Researcher: A helical tryptophan sits among the hydrophobic residues of this site on a VapC family toxin from an Anabaena type II toxin-antitoxin system.

The target sequence is: MKSEIIIDTSPLVAFIDKSDNFHEWTVEKWKNSRPPLFTCEAVIAESGFLLQNVHGGESAILSLLEAEVIKIPFNLSEEVTVIKQLMQQYQFPCL

The binder, a nanobody, starts as: QVQLVESGGGLVQAGGSLRLSCTASGRTDSIAAMAWFRQAPGKERDRVSAIYVNFDRPWYHDSVKGRFTISRDNAKNTVYLQMNSLKPEDTAVYYCAASDRHAFFDEEFMDYWGQGTQVTVSS

The two are predicted to dock like this:
């Protein structure tokens, strides 16, 4: 069965930014995952802000969304476990 | 240093099929994404399909979804584009492209390009 993986700002930024100290480690961790990786609008917005100085950083976020490597859950009844985990991770996440 | 070589283009009747191949050589272990683009006469080059190497997650432009299939043979560093139910509007030069950045498959972020292969679909 597919396991659901939730991603926050730090791993997302590290995945996109090749100069991040944790870039290679993050890439290896993501290789062992099965997309989509779930996230929320707050993480997307924060990641976009942090990646403003990375060439193509904002476009990379959109590309990951377009290809459904990452996904914002919008069906509460089918994705409630993911939503609960995101709320725990960020205290007041994805409001 | 990555070199991309396309093959499989040609002339085909409408409704027919072609399979394009793109083989990567050189430092291929750094490649994160591979994509197909096409450029019809007098048009800008557009995205057709893409695949992330580490996720086996394909993407398709709406105009080809359901007709084209992108796939990858990891052992051969080769990406394929199976094109079915071809239409005259699919006529274009098809380009293979690759990025060693994990999140980029837009044209301006592709790091390597092939020379292109002509696909012509006659009515």
């Amino acid at each position: 069965m597919k396991s659901e993986i939730i991603i926050d700002t730090s791993p997302l930024v590290a995945f996109i930014d090749k100069s991040d100290n944790f870039h290679e480690w993050t890439v290896e961790k993501w290789k062992n995952s099965r997309p989509p990786l779930f996230t929320c609008e707050a993480v997307i917005a924060e990641s976009g802000f942090l990646l403003q100085n990375v060439h193509g950083g904002e476009s990379a976020i959109l590309s990951l969304l377009e290809a459904e490597v990452i996904k914002i859950p919008f069906n509460l009844s089918e994705e409630v476990t993911v939503i609960k985990q995101l709320m725990q991770q960020y205290q007041f996440p994805c409001l | 240093q990555v070199q991309l070589v396309e093959s499989g283009g040609g002339l085909v009747q409408a409704g027919g099929s072609l399979r394009l191949s793109c083989t990567a050589s050189g430092r291929t272990d750094s490649i994160a994404a591979m994509a197909w683009f096409r450029q019809a006469p007098g048009k800008e080059r557009d995205r057709v399909s893409a695949i992330y190497v580490n996720f086996d997650r394909p993407w398709y432009h709406d105009s080809v979804k359901g007709r084209f299939t992108i796939s990858r043979d990891n052992a051969k560093n080769t990406v394929y584009l199976q094109m079915n139910s071809l239409k005259p509007e699919d006529t274009a030069v098809y380009y293979c492209a690759a990025s060693d950045r994990h999140a980029f498959f837009d044209e301006e972020f592709m790091d390597y390009w092939g020379q292109g292969t002509q696909v012509t679909v006659s009515s």

With residues numbered sequentially along each chain, not by an antibody scheme, how do the two meet?

Modeller: The binder's CDR2 loop covers that tryptophan, target W30, and nearby F15, P35 and V69. CDR3 follows the target from H55 along the helix carrying S59, S63 and E66. All structures and effects here are computed predictions, with no experiment to confirm them.

Researcher: The first step is F55Y+W59K+H102I+F109S in the binder. What happens?

Modeller: F55 covers the target's W30 patch, W59 meets its E66 and A67, H102 its F15 and V27, and F109 its H55, G56 and S59. The modelled interaction gets much weaker, with no reliable pose. Removing several rings at once may cost too much packing.

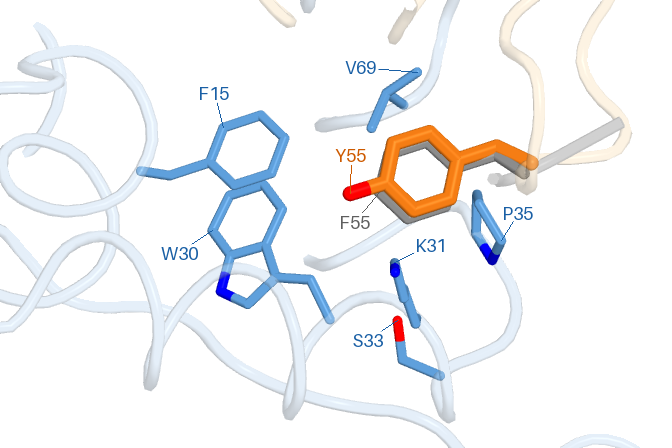
F55Y is overlaid on the earlier pose near target F15, W30 and P35, with the old side chain gray, the new one orange and target residues blue. Only one of the repeated predictions is pictured each time, with dashes for its possible hydrogen bonds; the text counts only contacts that most of the models share.

Researcher: And R57H+F104L+F105P+F109W?

Modeller: R57 lies against target P35 and E68, while the phenylalanines line the target between H55 and A67. The predicted effect is strongly negative, and the binder's placement is uncertain. Proline could distort CDR3, though its role is not isolated.

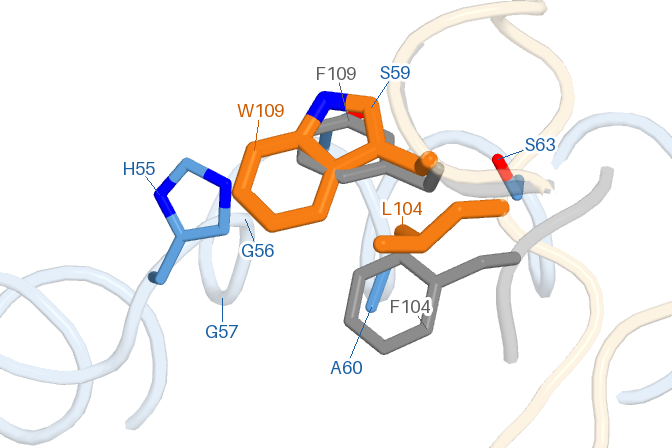
F109W and F104L are overlaid on the earlier pose near target H55, G56 and A60.

Researcher: What about F55W+D100G?

Modeller: F55 sits on the target's W30 patch, and D100's backbone hydrogen-bonds to target K18. The modelled interface deteriorates. No dependable pose shows why, though glycine may loosen the loop.

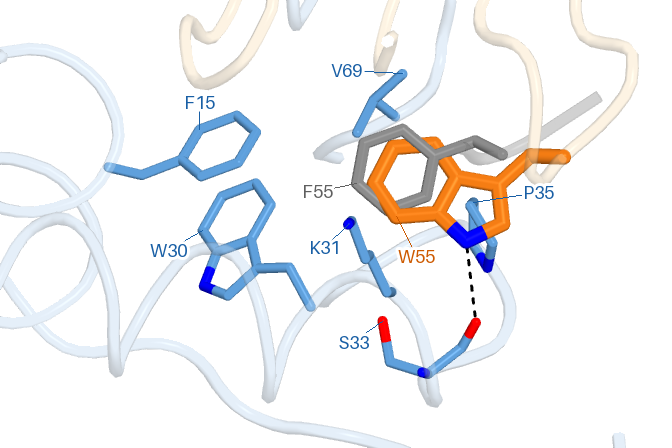
F55W is shown with target F15, W30, P35 and V69.

Researcher: How does A103T+F104R fare?

Modeller: A103 touches target A60 and L64, and F104 touches target G56 and A60. The modelled interaction becomes far weaker, without a settled pose. Larger or charged replacements probably suit this small, nonpolar surface poorly.

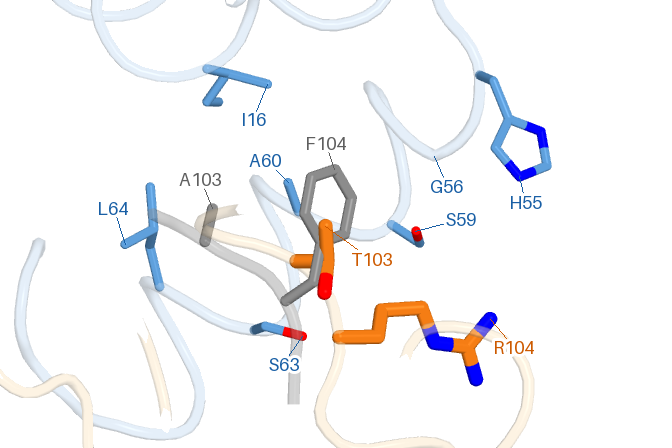
A103T and F104R appear beside target G56, A60 and L64.

Researcher: What does F55W+H102M+F109T do?

Modeller: F55 covers the target's W30 patch, H102 its F15 and V27, and F109 its H55, G56 and S59. The predicted effect is about neutral, so the starting sequence remains the working design. W55 keeps the packing and adds hydrogen bonds to the backbone of target W30 and S33. M102 keeps only target F15, and T109 only target G56, so gains and losses may cancel.

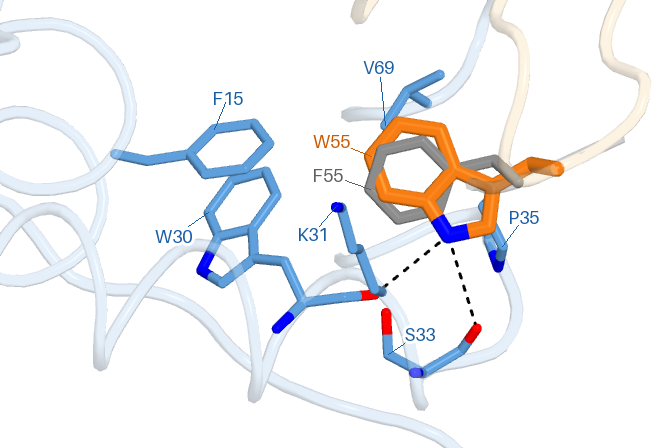
F55W is drawn among target W30, S33 and P35.

Researcher: And F104G+D106Y?

Modeller: F104 rests on target G56 and A60. D106 hydrogen-bonds to target S59 but sits near another negative charge, target E66. The modelled interface improves, and this becomes the working design. Y106 lies along target S59, L62 and E66, hydrogen-bonding to E66. G104 makes little contact, while the backbone of binder F105 gains a hydrogen bond to target S63. Tyrosine plausibly replaces repulsion with packing, and glycine may let the loop settle, but their contributions cannot be separated.

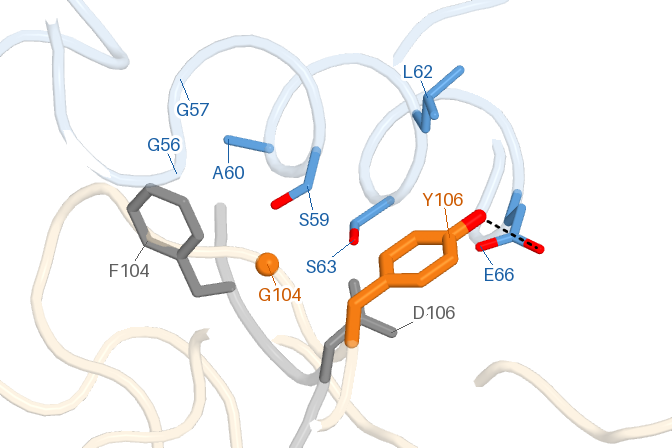
D106Y and F104G are shown with target S59, L62, S63 and E66.

Researcher: From there, what about H102D+F109Y?

Modeller: H102 now touches target I16 and K18 and hydrogen-bonds to the backbone of target H55. F109 covers target H55, G56 and S59. The modelled interaction gets weaker. D102 retains only target K18, and Y109 only target G56, so thinner CDR3 contact is a likely cause.

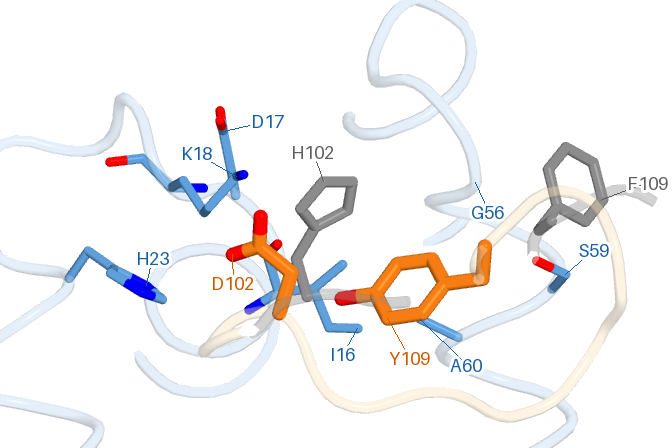
H102D and F109Y appear near target I16, K18 and G56.

Researcher: What follows from Y52L+P58I+F105S?

Modeller: Y52 spans target S63, L64, A67 and V69, P58 grazes target A67, and F105 meets target S63 and E66. The modelled interface deteriorates sharply. No pose is trustworthy, perhaps because two rings leave the target's helix together.

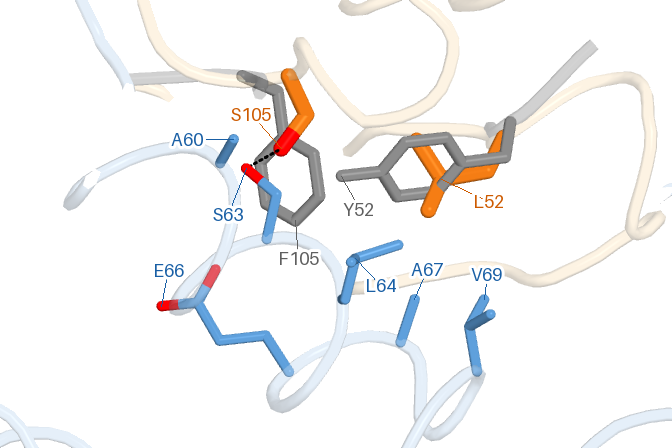
Y52L and F105S are drawn with target S63, L64 and E66.

Researcher: And F55S+P58V+G104A+F109I?

Modeller: F55 covers the target's W30 patch and F109 its H55 region, while P58 and G104 only brush its helix. The predicted effect is strongly negative. I109 keeps the same partners, V58 stays marginal and A104 reaches target A60, but S55 retains only target P35. Uncovering the hydrophobic patch is probably the main cost.

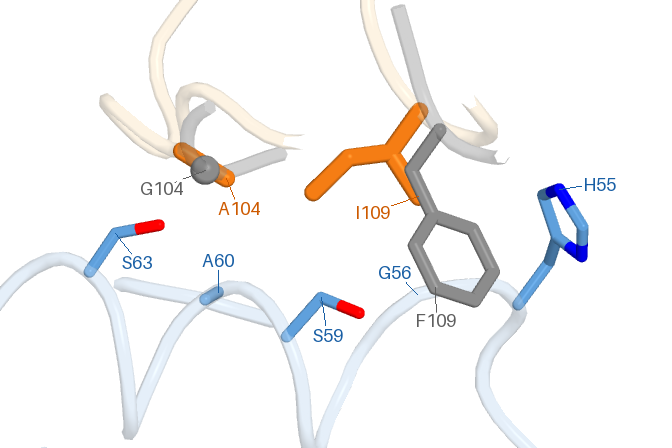
F109I and G104A are shown beside target H55, G56, S59 and A60.

Researcher: How about F55W+R57S+P58T+F109Y?

Modeller: F55, P58 and F109 sit as just described. R57 forms a salt bridge with target E68 and hydrogen-bonds to the backbone of target A67 and E68. The modelled interaction gets stronger, and all four mutations carry forward. W55 covers the patch and hydrogen-bonds to the backbone of target W30, while binder N54 gains a bond to that of target K31. Y109 preserves the old packing, and S57 and T58 only skim the surface. Tryptophan's ring offers a hydrogen-bond donor that phenylalanine lacks, which may help offset the lost arginine contacts, though no mutation is isolated.

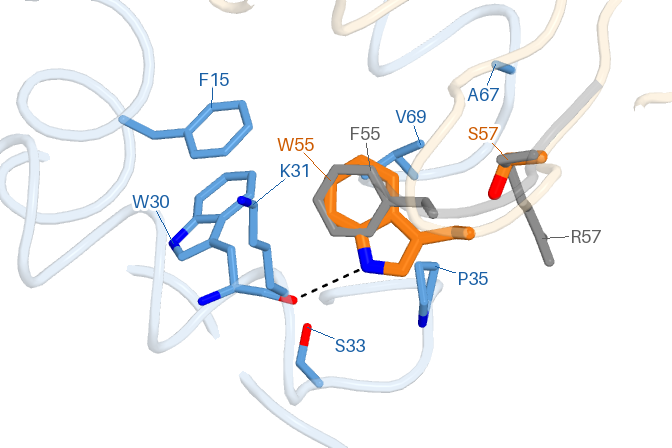
F55W and R57S appear with target W30, K31, P35 and A67.

Researcher: What does S99E+D100F+R101E do?

Modeller: S99 has no lasting contact, D100 now forms a salt bridge with target K18, and R101 sits near the similarly charged target K31. The predicted effect is positive, giving a new working design. E101 takes over the salt bridge, while E99 and F100 have no steady partner. Binder W55 also gains target K31, and binder A103 forms a backbone hydrogen bond with target A60. Reversing the charge at 101 plausibly suits these lysines, although all three mutations share the result.

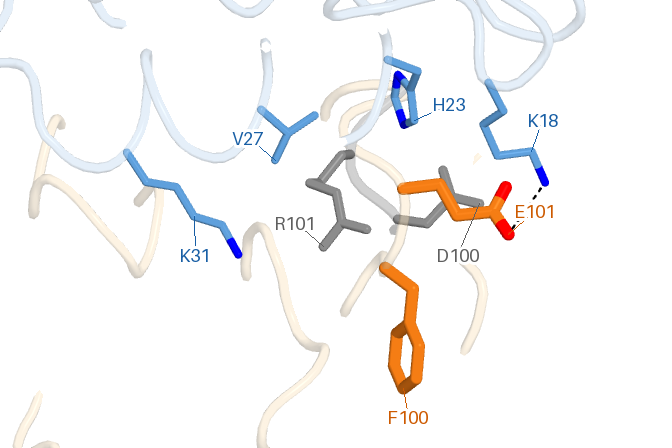
R101E and D100F are shown near target K18 and K31.

Researcher: And F105Y+Y106I?

Modeller: F105 lies on target S63, E66 and A67, and Y106 on target S59, L62 and E66. The modelled interaction weakens greatly, leaving the pose unresolved. Isoleucine cannot supply tyrosine's hydrogen bond, and an added hydroxyl at 105 might crowd the helix.

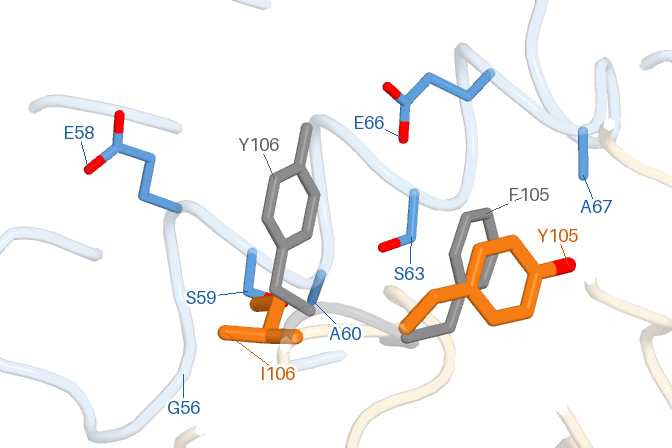
Y106I and F105Y are overlaid on the earlier pose near target S59, S63 and E66.

Researcher: What about Y52K+E101W+Y109H?

Modeller: Y52 covers the target around L64, E101 pairs with its K18, and Y109 covers its H55 region. The modelled interface deteriorates severely. Placement is uncertain, but likely costs are a charge against nonpolar residues and the missing salt bridge.

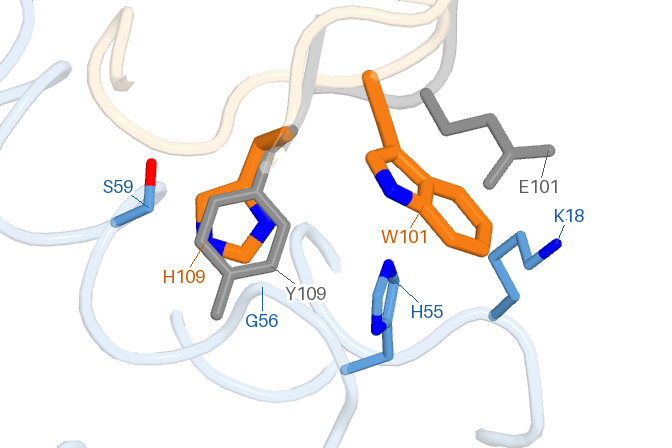
E101W and Y109H are overlaid on the earlier pose near target K18, H55 and G56.

Researcher: How does Y106W+Y109L fare?

Modeller: Y106 hydrogen-bonds to target E66, and Y109 rests on target H55, G56 and S59. The predicted effect is heavily negative. W106 bonds to target S59 and S63 instead, and L109 trades target H55 for A60. Despite new hydrogen bonds elsewhere, binder E101 loses its salt bridge, and binder W55 loses target F15 and K31. This suggests a shift that disturbs distant contacts.

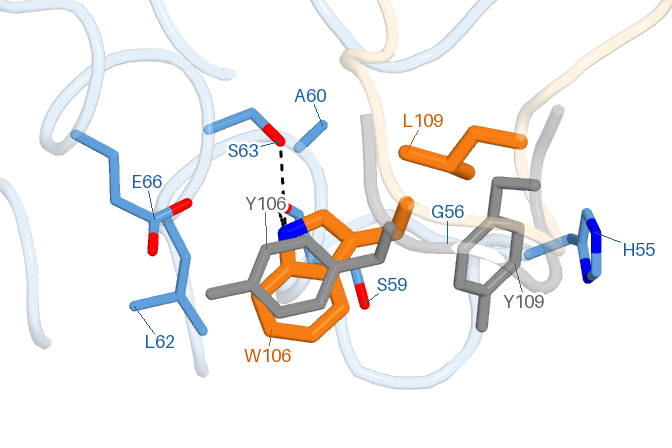
Y106W and Y109L are drawn with target H55, S59, S63 and E66.

Researcher: And N54Q+Y106H?

Modeller: N54 hydrogen-bonds to the backbone of target K31, and Y106 spans target S59, L62 and E66. The modelled interaction gets weaker. Q54 touches K31 without that bond, and H106 bonds to target S59 and S63 but leaves L62 and E66. Side-chain length may matter at both positions.

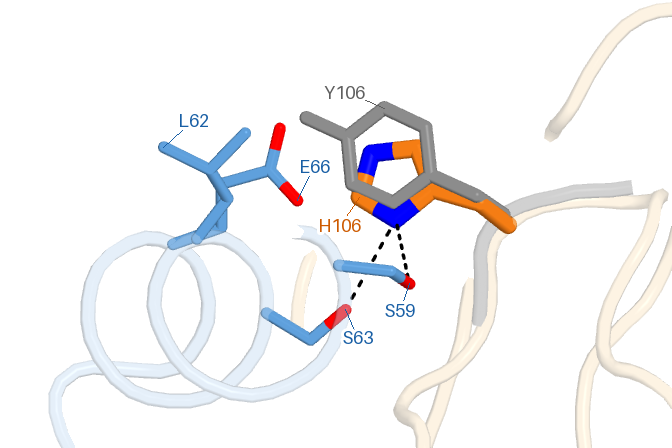
Y106H appears beside target S59, L62, S63 and E66.

Researcher: What comes of Y52S+E101I?

Modeller: Y52 contacts target S63, L64, A67 and V69, and E101 pairs with target K18. The modelled interface deteriorates greatly, with no firm pose. Serine is probably too small for that surface, and isoleucine cannot form a salt bridge.

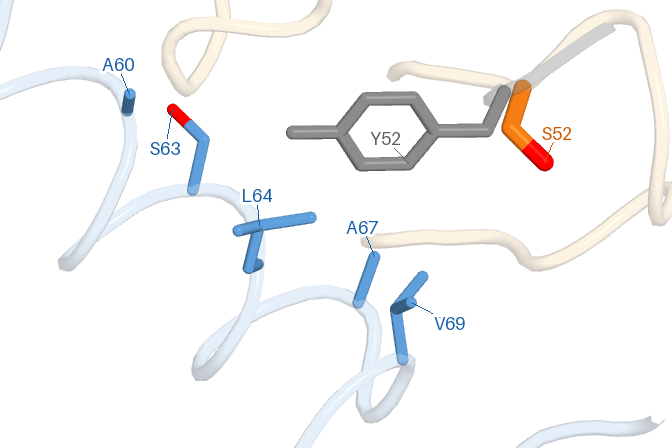
Y52S is overlaid on the earlier pose near target L64, A67 and V69.

Researcher: And Y52N+N54E?

Modeller: Y52 covers that same surface, and N54 bonds to the backbone of target K31. The modelled interaction is much weaker, and the pose is unreliable. Binder E101 is retained here, which strengthens the suspicion that Y52 matters, though N54E could contribute.

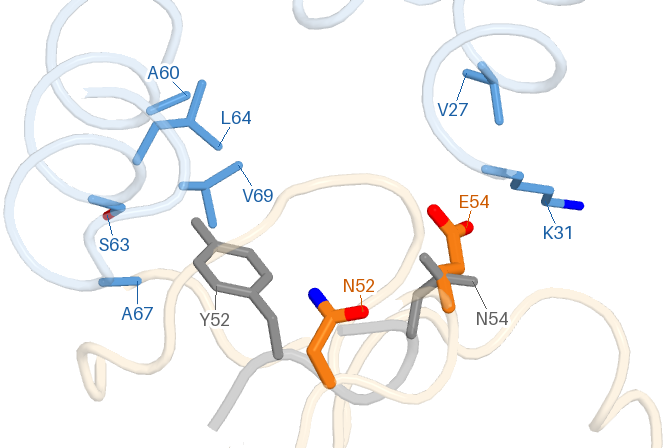
Y52N and N54E are shown with target K31, L64 and A67.

Researcher: What about W59S+G104K+Y106F+Y109F?

Modeller: W59 rests on target E66 and A67, G104 skims the target's helix, Y106 bonds to its E66, and Y109 covers its H55 region. The predicted effect is very negative, with no dependable placement. The lost tryptophan, missing hydroxyls or added bulk at 104 could each be responsible.

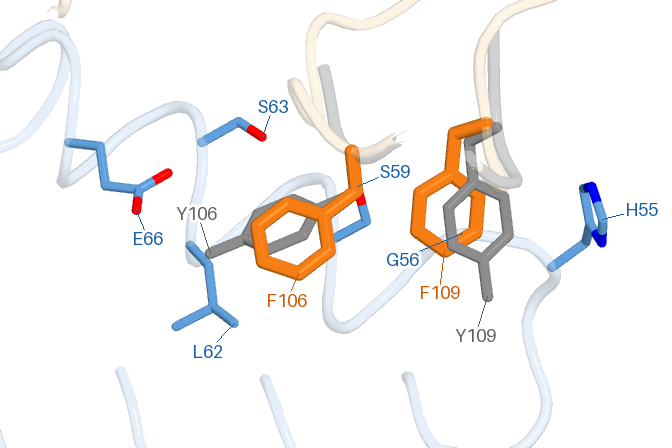
Y106F and Y109F are overlaid on the earlier pose near target H55, S59 and E66.

Researcher: How does Y52Q+W55R+E101I+G104L fare?

Modeller: Y52 and W55 cover the target around L64 and W30, E101 pairs with its K18, and G104 grazes its helix. The modelled interaction gets far weaker. No credible pose emerges, presumably because aromatic packing and charge pairing go together.

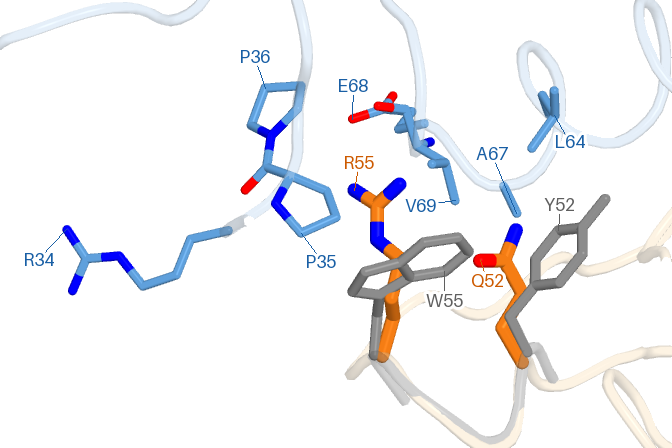
W55R and Y52Q are overlaid on the earlier pose near target P35, L64 and V69.

Researcher: Which design comes out best overall?

Modeller: The working design combining F104G+D106Y, F55W+R57S+P58T+F109Y and S99E+D100F+R101E. Its modelled interaction is much stronger than at the start, and its interface is confidently predicted.

Its sequence is: QVQLVESGGGLVQAGGSLRLSCTASGRTDSIAAMAWFRQAPGKERDRVSAIYVNWDSTWYHDSVKGRFTISRDNAKNTVYLQMNSLKPEDTAVYYCAAEFEHAGFYEEYMDYWGQGTQVTVSS

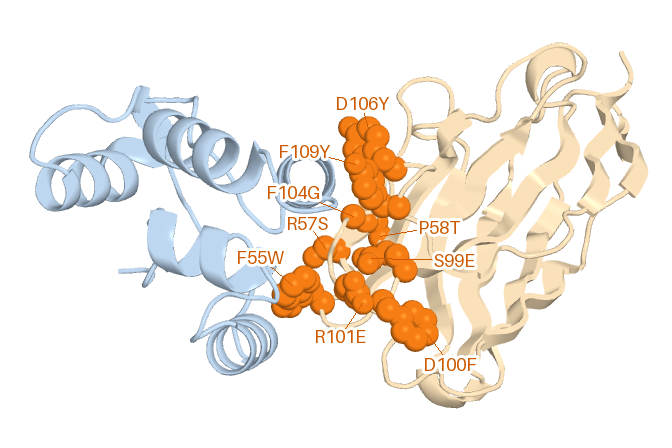
The whole final complex shows the target in pale blue and the binder in pale orange, with side chains that differ from the start as orange spheres.

Researcher: What does this target want from a binder?

Modeller: The predictions favor aromatic rings, several with hydrogen-bonding groups. In CDR2, W55 covers the target's W30 patch, Y52 its L64 and V69, and W59 its E66 and A67. In CDR3, F105 and Y106 follow the target's helix, and tyrosine or phenylalanine at 109 covers its H55 region. They also favor glycine at binder position 104, asparagine at 54 for the backbone of target K31, and complementary charges: binder E101 against target K18, and the unvaried framework R47 against target E66.

They disfavor losing the rings at binder positions 52, 55, 59 or 105, replacing Y106, and placing like charges near target E66 or K31. Because every step combines mutations, these preferences for individual positions remain inferences.